A nanobody against integration host factor MihF

The starting nanobody covered a largely helical surface of integration host factor MihF from Nocardioidaceae. At its centre lay a patch of leucines, a valine and a glycine, bordered by an aspartate and several arginines. All structures were computed rather than measured, as was every judgement of whether an edit helped, hurt or preserved binding.

Target sequence: MTSQLGRVRARAKEEERRRQLLRRARLTEMLVIKALNALAQRGRGRRADVVAGEALRDLIGVEGVGLKEAVRLCRGEVDVAEFKRLSALGCPQSALTSTESDPKRP

Starting nanobody: QVQLVETGGGLVQPGGSLKLSCAASGSIFSGLVMGWYRQAPGKQRELVATMFGSGTTFSEDSVKGRFTISRDNAKNTVYLQMNSLKPEDTAVYYCNAREWYNRDDDYWGQGTQVTVSS

Co-folded model of the target and the binder:
């Protein structure tokens, strides 16, 4: 039984998880910037609102980003109701109800 | 419900190229977040590239500039073009699909082996 080998394996696992978290943060930041830019254009017509909805769907599609986190990342530009409304625009699945666009996360 | 089938893996020399395909079956292809992951023996599965519903893409730094994710909606297929392959790219490559609103159920293919060896 080698406690030193166990410590080496624990450090390697911790470093990989830290790398994964940093990667997710970088992806999230990119999508937040795109979402904020798209939100700045909303209200100029249906197409601008659809583009904003696409950006919001991308953001909430990141692993580990739930609805509350996604809304907070939008820095007050949208509340939960507006997030749901925009993210449903232009959605390919017409049977997708607006009440079910909310992800299953706390 | 989505089923995913990967093809295009194989044995290739360093510096070579391969193009992986992932054919998706089901009624909701265009609303999916599509991704490619890879897993080398004894290592954790890692993200390689992602394509979001808007067409926005993301690639890991280790493959950026060498691998390109693309899609053909008419064929319900996502691709991974792999250029300048290195021995460290050797892994089983998995296609992944996720609905943007449902975090509990990812769909995974069975994987395709890519081996880069001289």
């Amino acid at each position: 039984m080698t406690s030193q080998l166990g410590r080496v394996r624990a450090r390697a696992k911790e470093e990989e998880r830290r790398r994964q978290l940093l990667r997710r943060a970088r992806l999230t930041e990119m999508l937040v910037i795109k979402a904020l830019n798209a939100l700045a254009q909303r209200g100029r017509g249906r197409r601008a609102d659809v583009v904003a909805g696409e950006a919001l769907r991308d953001l909430i599609g990141v692993e580990g980003v739930g609805l509350k986190e996604a809304v907070r990342l939008c820095r007050g530009e949208v509340d939960v109701a507006e997030f749901k409304r925009l993210s449903a625009l232009g959605c390919p699945q017409s049977a997708l109800t607006s009440t079910e666009s909310d992800p299953k996360r706390p | 419900q989505v089923q995913l089938v990967e093809t295009g893996g194989g044995l290739v020399q360093p510096g070579g190229s391969l193009k992986l395909s992932c054919a998706a079956s089901g009624s909701i292809f265009s609303g999916l977040v599509m991704g490619w992951y890879r897993q080398a023996p004894g290592k954790q599965r890692e993200l390689v590239a992602t394509m979001f519903g808007s067409g926005t893409t993301f690639s890991e730094d280790s493959v950026k500039g060498r691998f390109t994710i693309s899609r053909d909606n008419a064929k319900n297929t996502v691709y991974l073009q792999m250029n300048s392959l290195k021995p460290e790219d050797t892994a089983v490559y998995y296609c992944n699909a996720r609905e943007w609103y449902n975090r509990d159920d990812d769909y995974w293919g069975q994987g395709t082996q890519v081996t880069v060896s001289s």

Numbering runs sequentially along each chain and follows no antibody scheme. Target residues are labelled as such, and all others belong to the binder. Each mutant was made from, and compared with, the best design so far, called the template.

At the outset, F52 in CDR2 sat among target L27, L31, D58, G61 and V62, while S54 and T56 hydrogen-bonded to target D58. F58 lay against target R23 and L27, and W100 in CDR3 against target R57, I60 and S87.

1. For S54R, T56M and W100Y together, the prediction was greatly impaired binding. The edits removed both CDR2 hydroxyls that had bonded to target D58 and shrank the CDR3 ring beside target R57, I60 and S87. The mutant could not be placed reliably on the target, and the loss could not be assigned to any one edit.

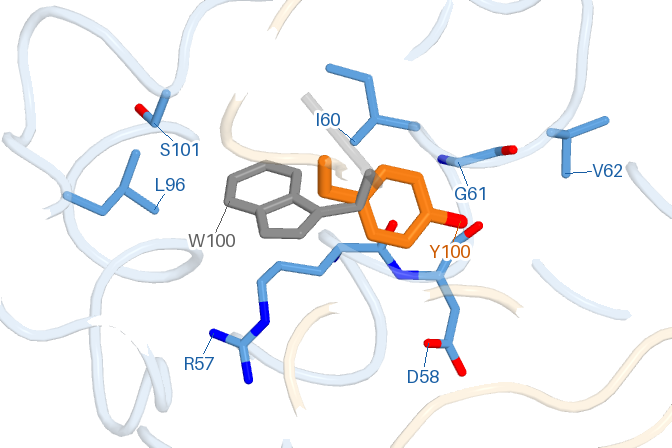
W100Y laid onto the template's pose near target R57, I60 and G61, with the old side chain gray, the new one orange and target residues blue. These views use one predicted model apiece and draw its polar contacts as dashes; the text counts only contacts that most of the models share.

2. With F58W, the binding outlook was likely neutral. The larger CDR2 ring kept the contacts with target R23 and L27 and also reached target M30, while I28 lost touch with target Q93. The site appeared to have room for a bigger aromatic without rewarding it, and the template kept F58.

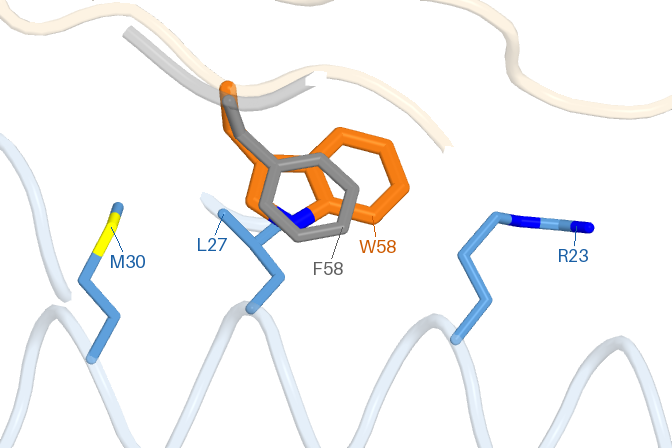
F58W beside target R23, L27 and M30.

3. The F58L interface was predicted to be worse than the template's. Phenylalanine had rested against target R23 and L27, but leucine gave no dependable binding geometry. Since tryptophan was tolerated, this CDR2 position may need a flat ring, which can lie along an arginine and cover a leucine at once.

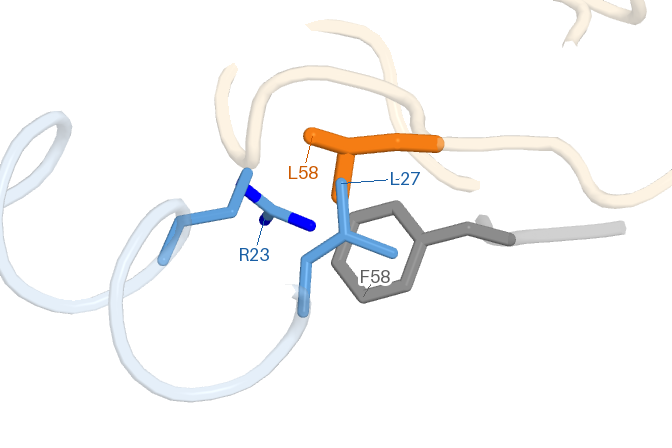
F58L beside target R23 and L27.

4. With F52Y, modelled binding deteriorated sharply. The CDR2 phenylalanine had been surrounded by target L27, L31, D58, G61 and V62, and no convincing complex emerged for the mutant. Tyrosine adds only a hydroxyl, which suggests a closely fitted, mostly nonpolar site with no room or partner for that group.

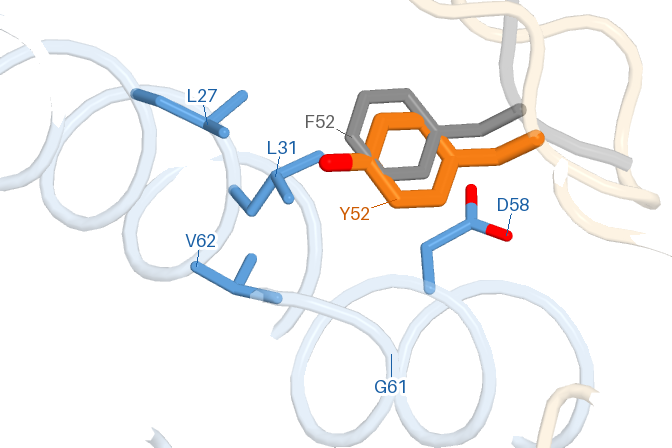
F52Y among target L27, L31, D58, G61 and V62.

5. L32N was computed to enhance affinity, and this mutant became the template. Neither residue at this CDR1 position held a steady contact with the target, so the effect was presumably indirect. The binder shifted, bringing L47 against target E63, S54 against target E54 and the G53 backbone into a hydrogen bond with target D58. It gave up the I28 contact with target Q93, the E60 salt bridge to target R23 and the R98 bond to the backbone of target G61.

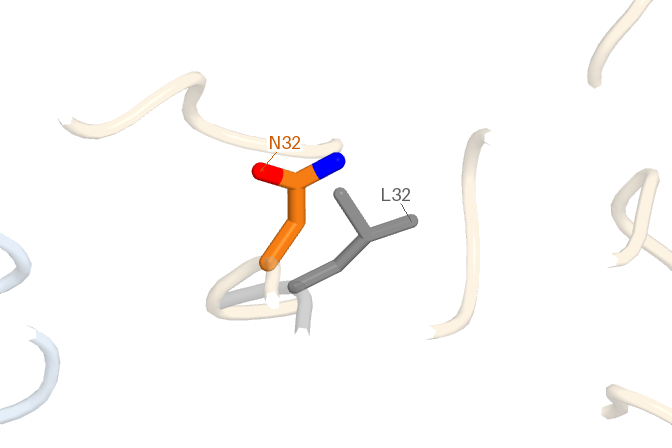
L32N with the old binder laid onto the new pose and no target residue close enough to draw.

6. The prediction for G31W was impaired binding. The CDR1 glycine had only grazed target R57, C91 and P92, whereas tryptophan leaned on target P92. The binder moved and regained the E60 salt bridge to target R23, but S30, L47 and S54 parted from target P92, E63 and E54, respectively. The bulky ring may have made its contact by displacing others.

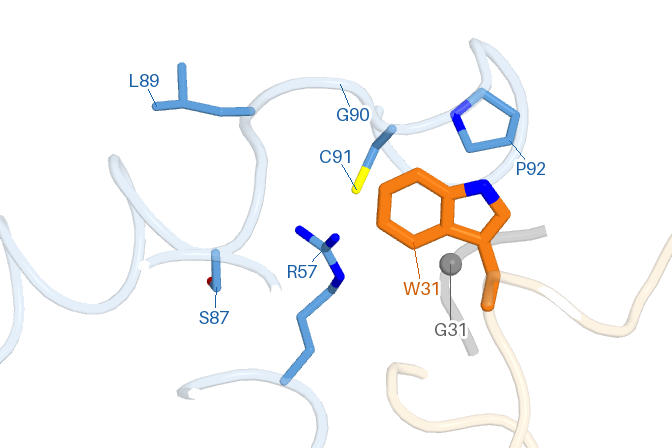
G31W near target R57, C91 and P92.

7. For S59D, Y101T and D106Y, the binding outlook was likely negative. Position 59 in CDR2 lost its backbone hydrogen bond to target R23. In CDR3, threonine did not replace the Y101 contact with target L96, and position 106 merely brushed target E63 instead of target K104. The shifted binder gained polar contacts with target R23, R26 and K34, but L47, G53 and F58 lost theirs with target E63, D58 and R24. No single edit could be blamed.

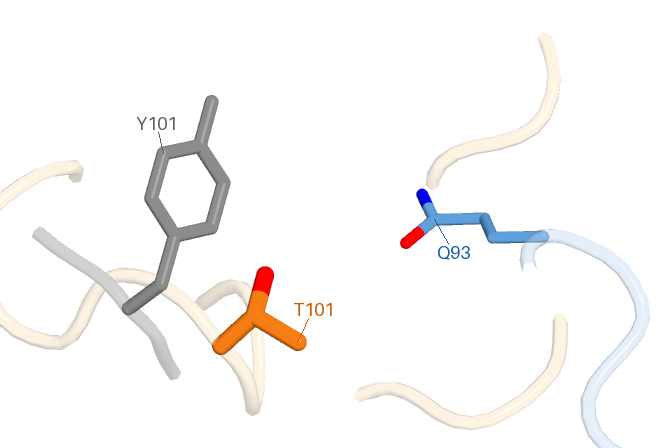
Y101T near target Q93, with the old binder laid onto the new pose.

8. With S27I, S30Q and S59N, the interface was expected to be worse than the template's. In CDR1, I27 scarcely reached target L96, and Q30 met target P92 as serine already had. N59 lacked the backbone bond to target R23. As the binder moved, T56 gained a hydrogen bond to target K34, but the same L47, G53 and F58 contacts disappeared as in the previous mutant. Both mutants altered position 59, although neither isolated it.

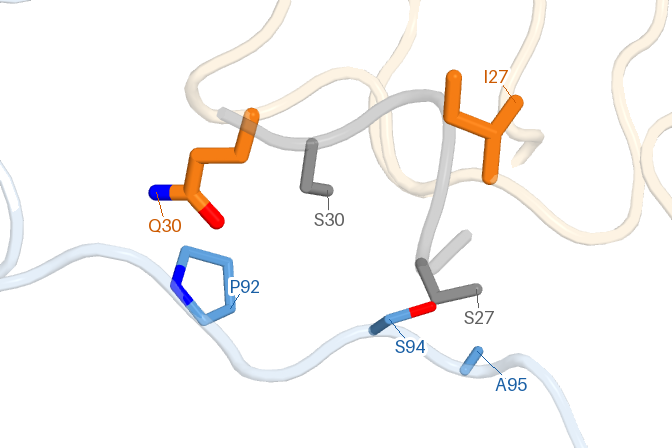
S30Q and S27I near target P92, S94 and A95.

9. With D105L, predicted binding fell below that of the template. The CDR3 aspartate had been marginally in contact with target K104, and leucine found no lasting partner. The pose changed, separating L47 from target E63, R98 from target G61 and W100 from target A88. Aspartate may have supported the loop's shape or offered a weak attraction to the lysine.

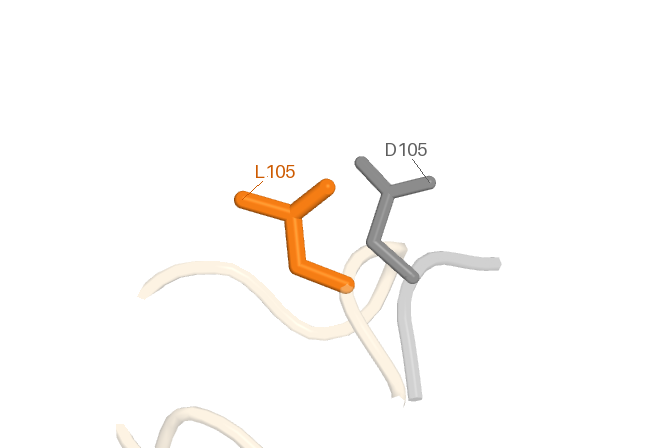
D105L with the old binder laid onto the new pose and no target residue within drawing range.

10. F52P was computed to reduce affinity severely. It removed the ring that had sat among target L27, L31, D58, G61 and V62, and the mutant had no reliable placement. Proline covers much less surface and constrains the backbone, so it probably left the patch unfilled and may also have distorted CDR2.

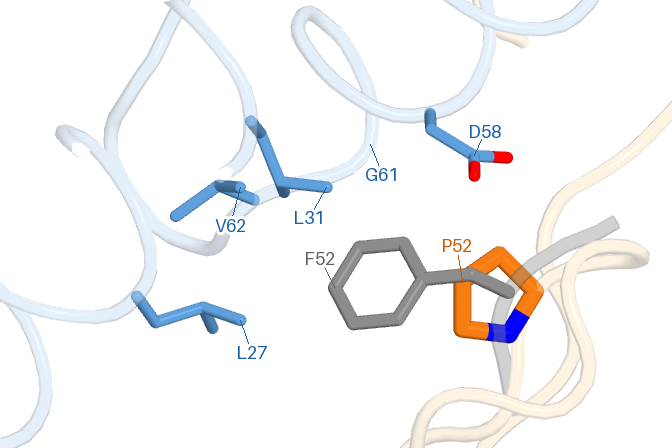
F52P laid onto the template's pose among target L27, L31, D58, G61 and V62.

11. The prediction for R103Q was weaker binding. In this template the CDR3 arginine had no stable target contact, while glutamine hydrogen-bonded to the backbone of target I60, and R98 came against target E63. However, framework residues L47, E60 and D61 lost their respective interactions with target E63, Q20 and R19. The new hydrogen bond apparently did not make up for them.

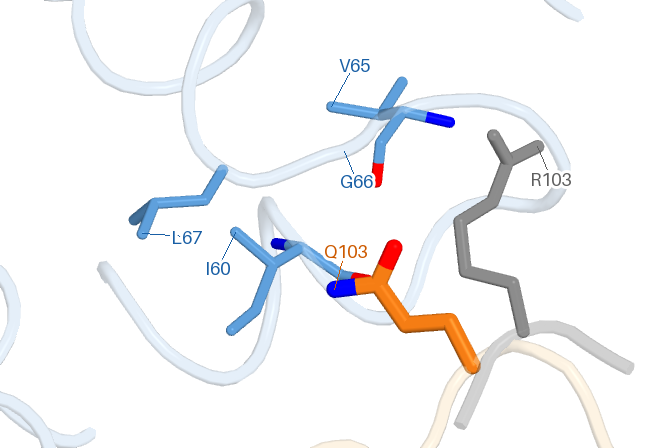
R103Q near target I60, V65, G66 and L67, with the old binder laid onto the new pose.

12. For S59I, the binding outlook was likely negative. The backbone bond from this CDR2 position to target R23 disappeared and the binder shifted. E60 paired with target R23 and R98 met target E63, but L47, F52 and F58 lost contact with target E63, G61 and R23, respectively. Because the lost bond came from the main chain, the side chain presumably acted through the positioning of the strand.

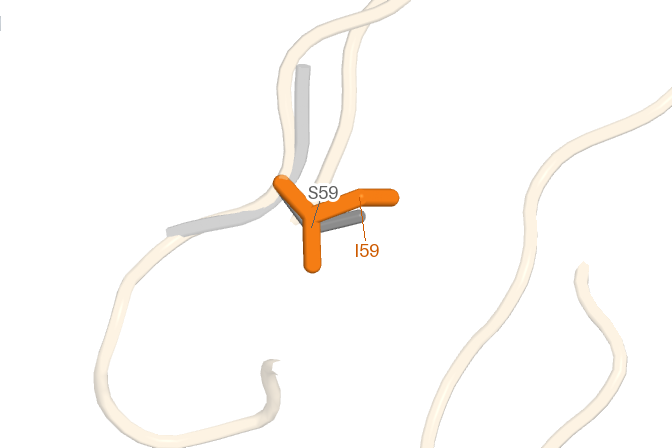
S59I with the old binder laid onto the new pose and no target residue near enough to show.

13. The D106I interface was predicted to be far worse than the template's. The CDR3 aspartate had only skimmed target K104, and isoleucine made no consistent contact. In the altered pose E60 bridged to target R23, while S30, L47 and F58 left target P92, E63 and R24. The residue's own contacts did not explain so large a loss.

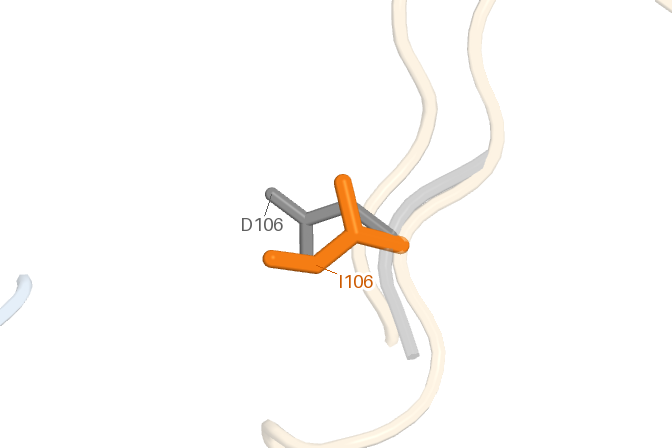
D106I with the old binder laid onto the new pose and no target residue close enough to draw.

14. With G31F, modelled binding deteriorated. Glycine's faint contacts with target R57, C91 and P92 gave way to an equally faint one with target Q93. The binder shifted to gain contacts with target M30, K34 and E63, but S30, L47 and F58 separated from target P92, E63 and R23. Together with G31W, this suggested that a large ring fits poorly at this point in CDR1.

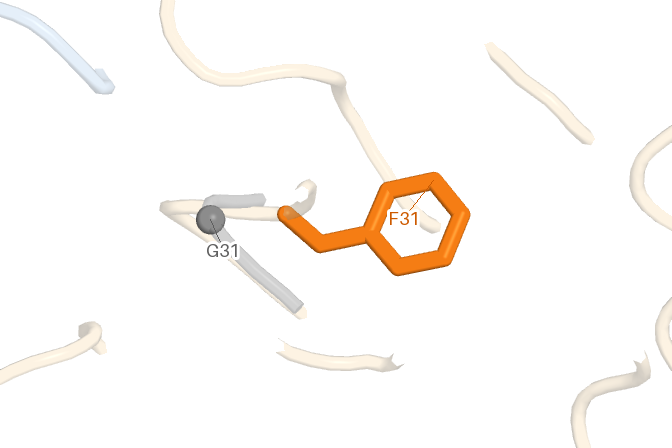
G31F with the old binder laid onto the new pose and no target residue within drawing range.

15. The combination of G31F, R98N and W100Y was computed to reduce affinity greatly. R98 had bonded to the backbone of target I60 and rested on target G61, while W100 had covered target R57, S87 and A88. No trustworthy complex was obtained. G31F alone had cost less, so shortening the CDR3 side chains probably added to the damage, though their shares could not be separated.

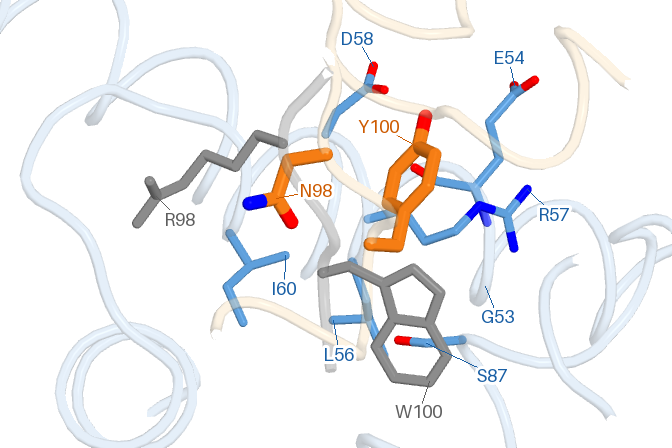
W100Y and R98N laid onto the template's pose near target R57, I60 and S87.

16. The prediction for F52V was severely impaired binding. Valine kept this CDR2 position hydrophobic, yet the mutant found no well-defined seat on the target. It was probably too short to span target L27, L31, D58, G61 and V62. With tyrosine and proline also disfavored, the patch appeared to need both the shape and the nonpolar character of phenylalanine.

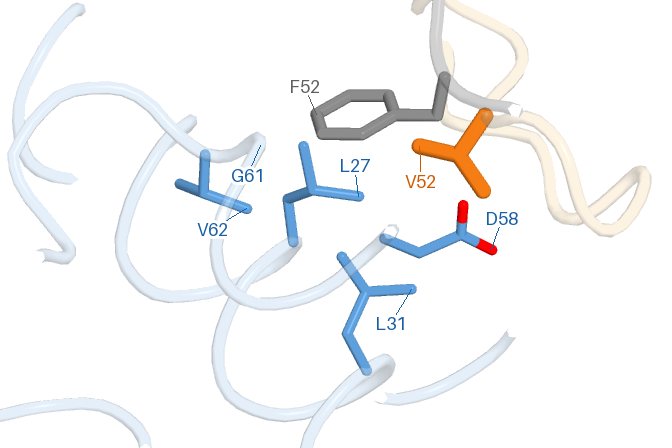
F52V among target L27, L31, D58, G61 and V62.

17. For G53Y, the binding outlook was likely positive, and the edit joined L32N in the template. This CDR2 position kept its backbone hydrogen bond to target D58, and the new ring lay against target E54 and R57, while S54 lost contact with target E54. Tyrosine plausibly suited this charged rim because its ring can cover the carbon stems of long side chains while its hydroxyl tolerates water.

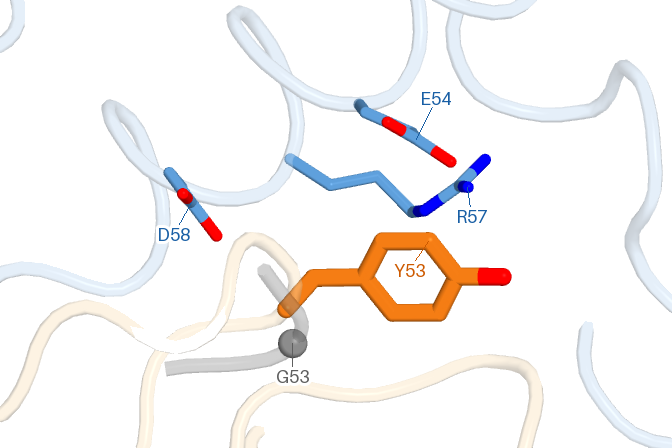
G53Y beside target E54, R57 and D58.

18. With S54R, S59V and Y101F, the interface was predicted to be better than the template's, and all three edits were carried forward. R54 gave up serine's side-chain bond to target D58 but kept the backbone one, stretched along target E54, A55 and D58, and formed a salt bridge with target E54. V59 retained the backbone bond to target R23. F101 rested against target K84, where tyrosine had made a backbone bond while also touching target L96. The G31 backbone gained a bond to target R57. The new charge pair was a plausible contributor, but no edit was tested alone, and S54R had also been part of the much poorer first mutant.

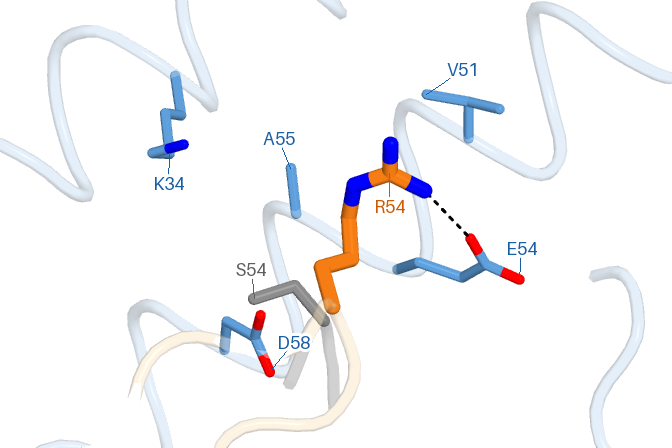
S54R near target K34, V51, E54, A55 and D58.

19. V33A was computed to be roughly neutral for affinity, and the template kept valine. This CDR1 residue had sat against target G61, whereas alanine only brushed target D58, and W100 lost contact with target A88. Those lost contacts apparently contributed little.

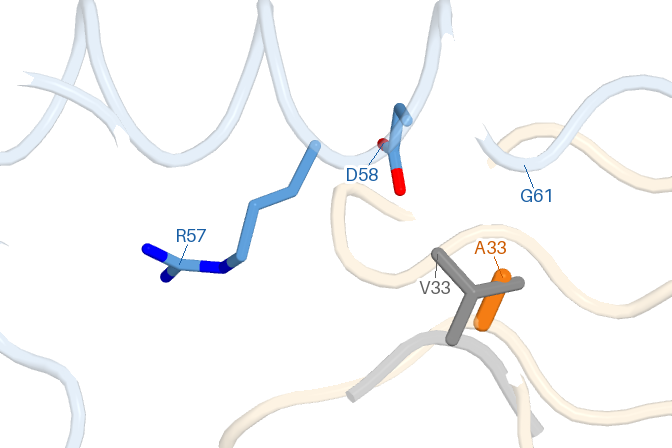
V33A near target R57, D58 and G61.

The best design overall was mutant 18, which carried L32N, G53Y, S54R, S59V and Y101F. It was predicted to bind far better than the starting nanobody, and its interface was modelled with confidence.

Final nanobody: QVQLVETGGGLVQPGGSLKLSCAASGSIFSGNVMGWYRQAPGKQRELVATMFYRGTTFVEDSVKGRFTISRDNAKNTVYLQMNSLKPEDTAVYYCNAREWFNRDDDYWGQGTQVTVSS

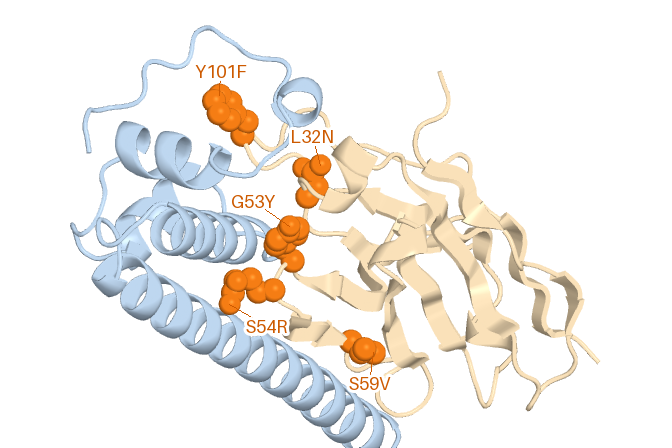
The whole final complex, with the target pale blue, the binder pale orange and side chains that differ from the start shown as orange spheres.

The predictions favored an interface centred on CDR2, with phenylalanine at 52 on the patch around target L27, L31 and V62, and an aromatic ring at 58 beside target R23 and L27. At the rim they favored tyrosine at 53 and, alongside V59 and F101, arginine at 54, both reaching target E54 while their backbones bonded to target D58. In CDR3, the final model had R98 paired with target E63 and W100 spread over target R57, S87, A88 and L96, though neither was edited alone. Acidic E60 and D61 faced target R24 and R23, and asparagine was preferred to leucine at 32 despite making no steady contact.

The predictions argued against replacing F52, against leucine at 58, against large rings at 31, against glutamine at 103 and against aliphatic residues in place of D105 or D106. At 59, the favored designs had serine or valine and kept the backbone bond to target R23. New contacts tended not to pay when established ones were lost: after L32N, every poorer mutant that could be placed had lost the L47 contact with target E63. The later gains came with side chains that added contact along the charged rim and left the binder seated where it was.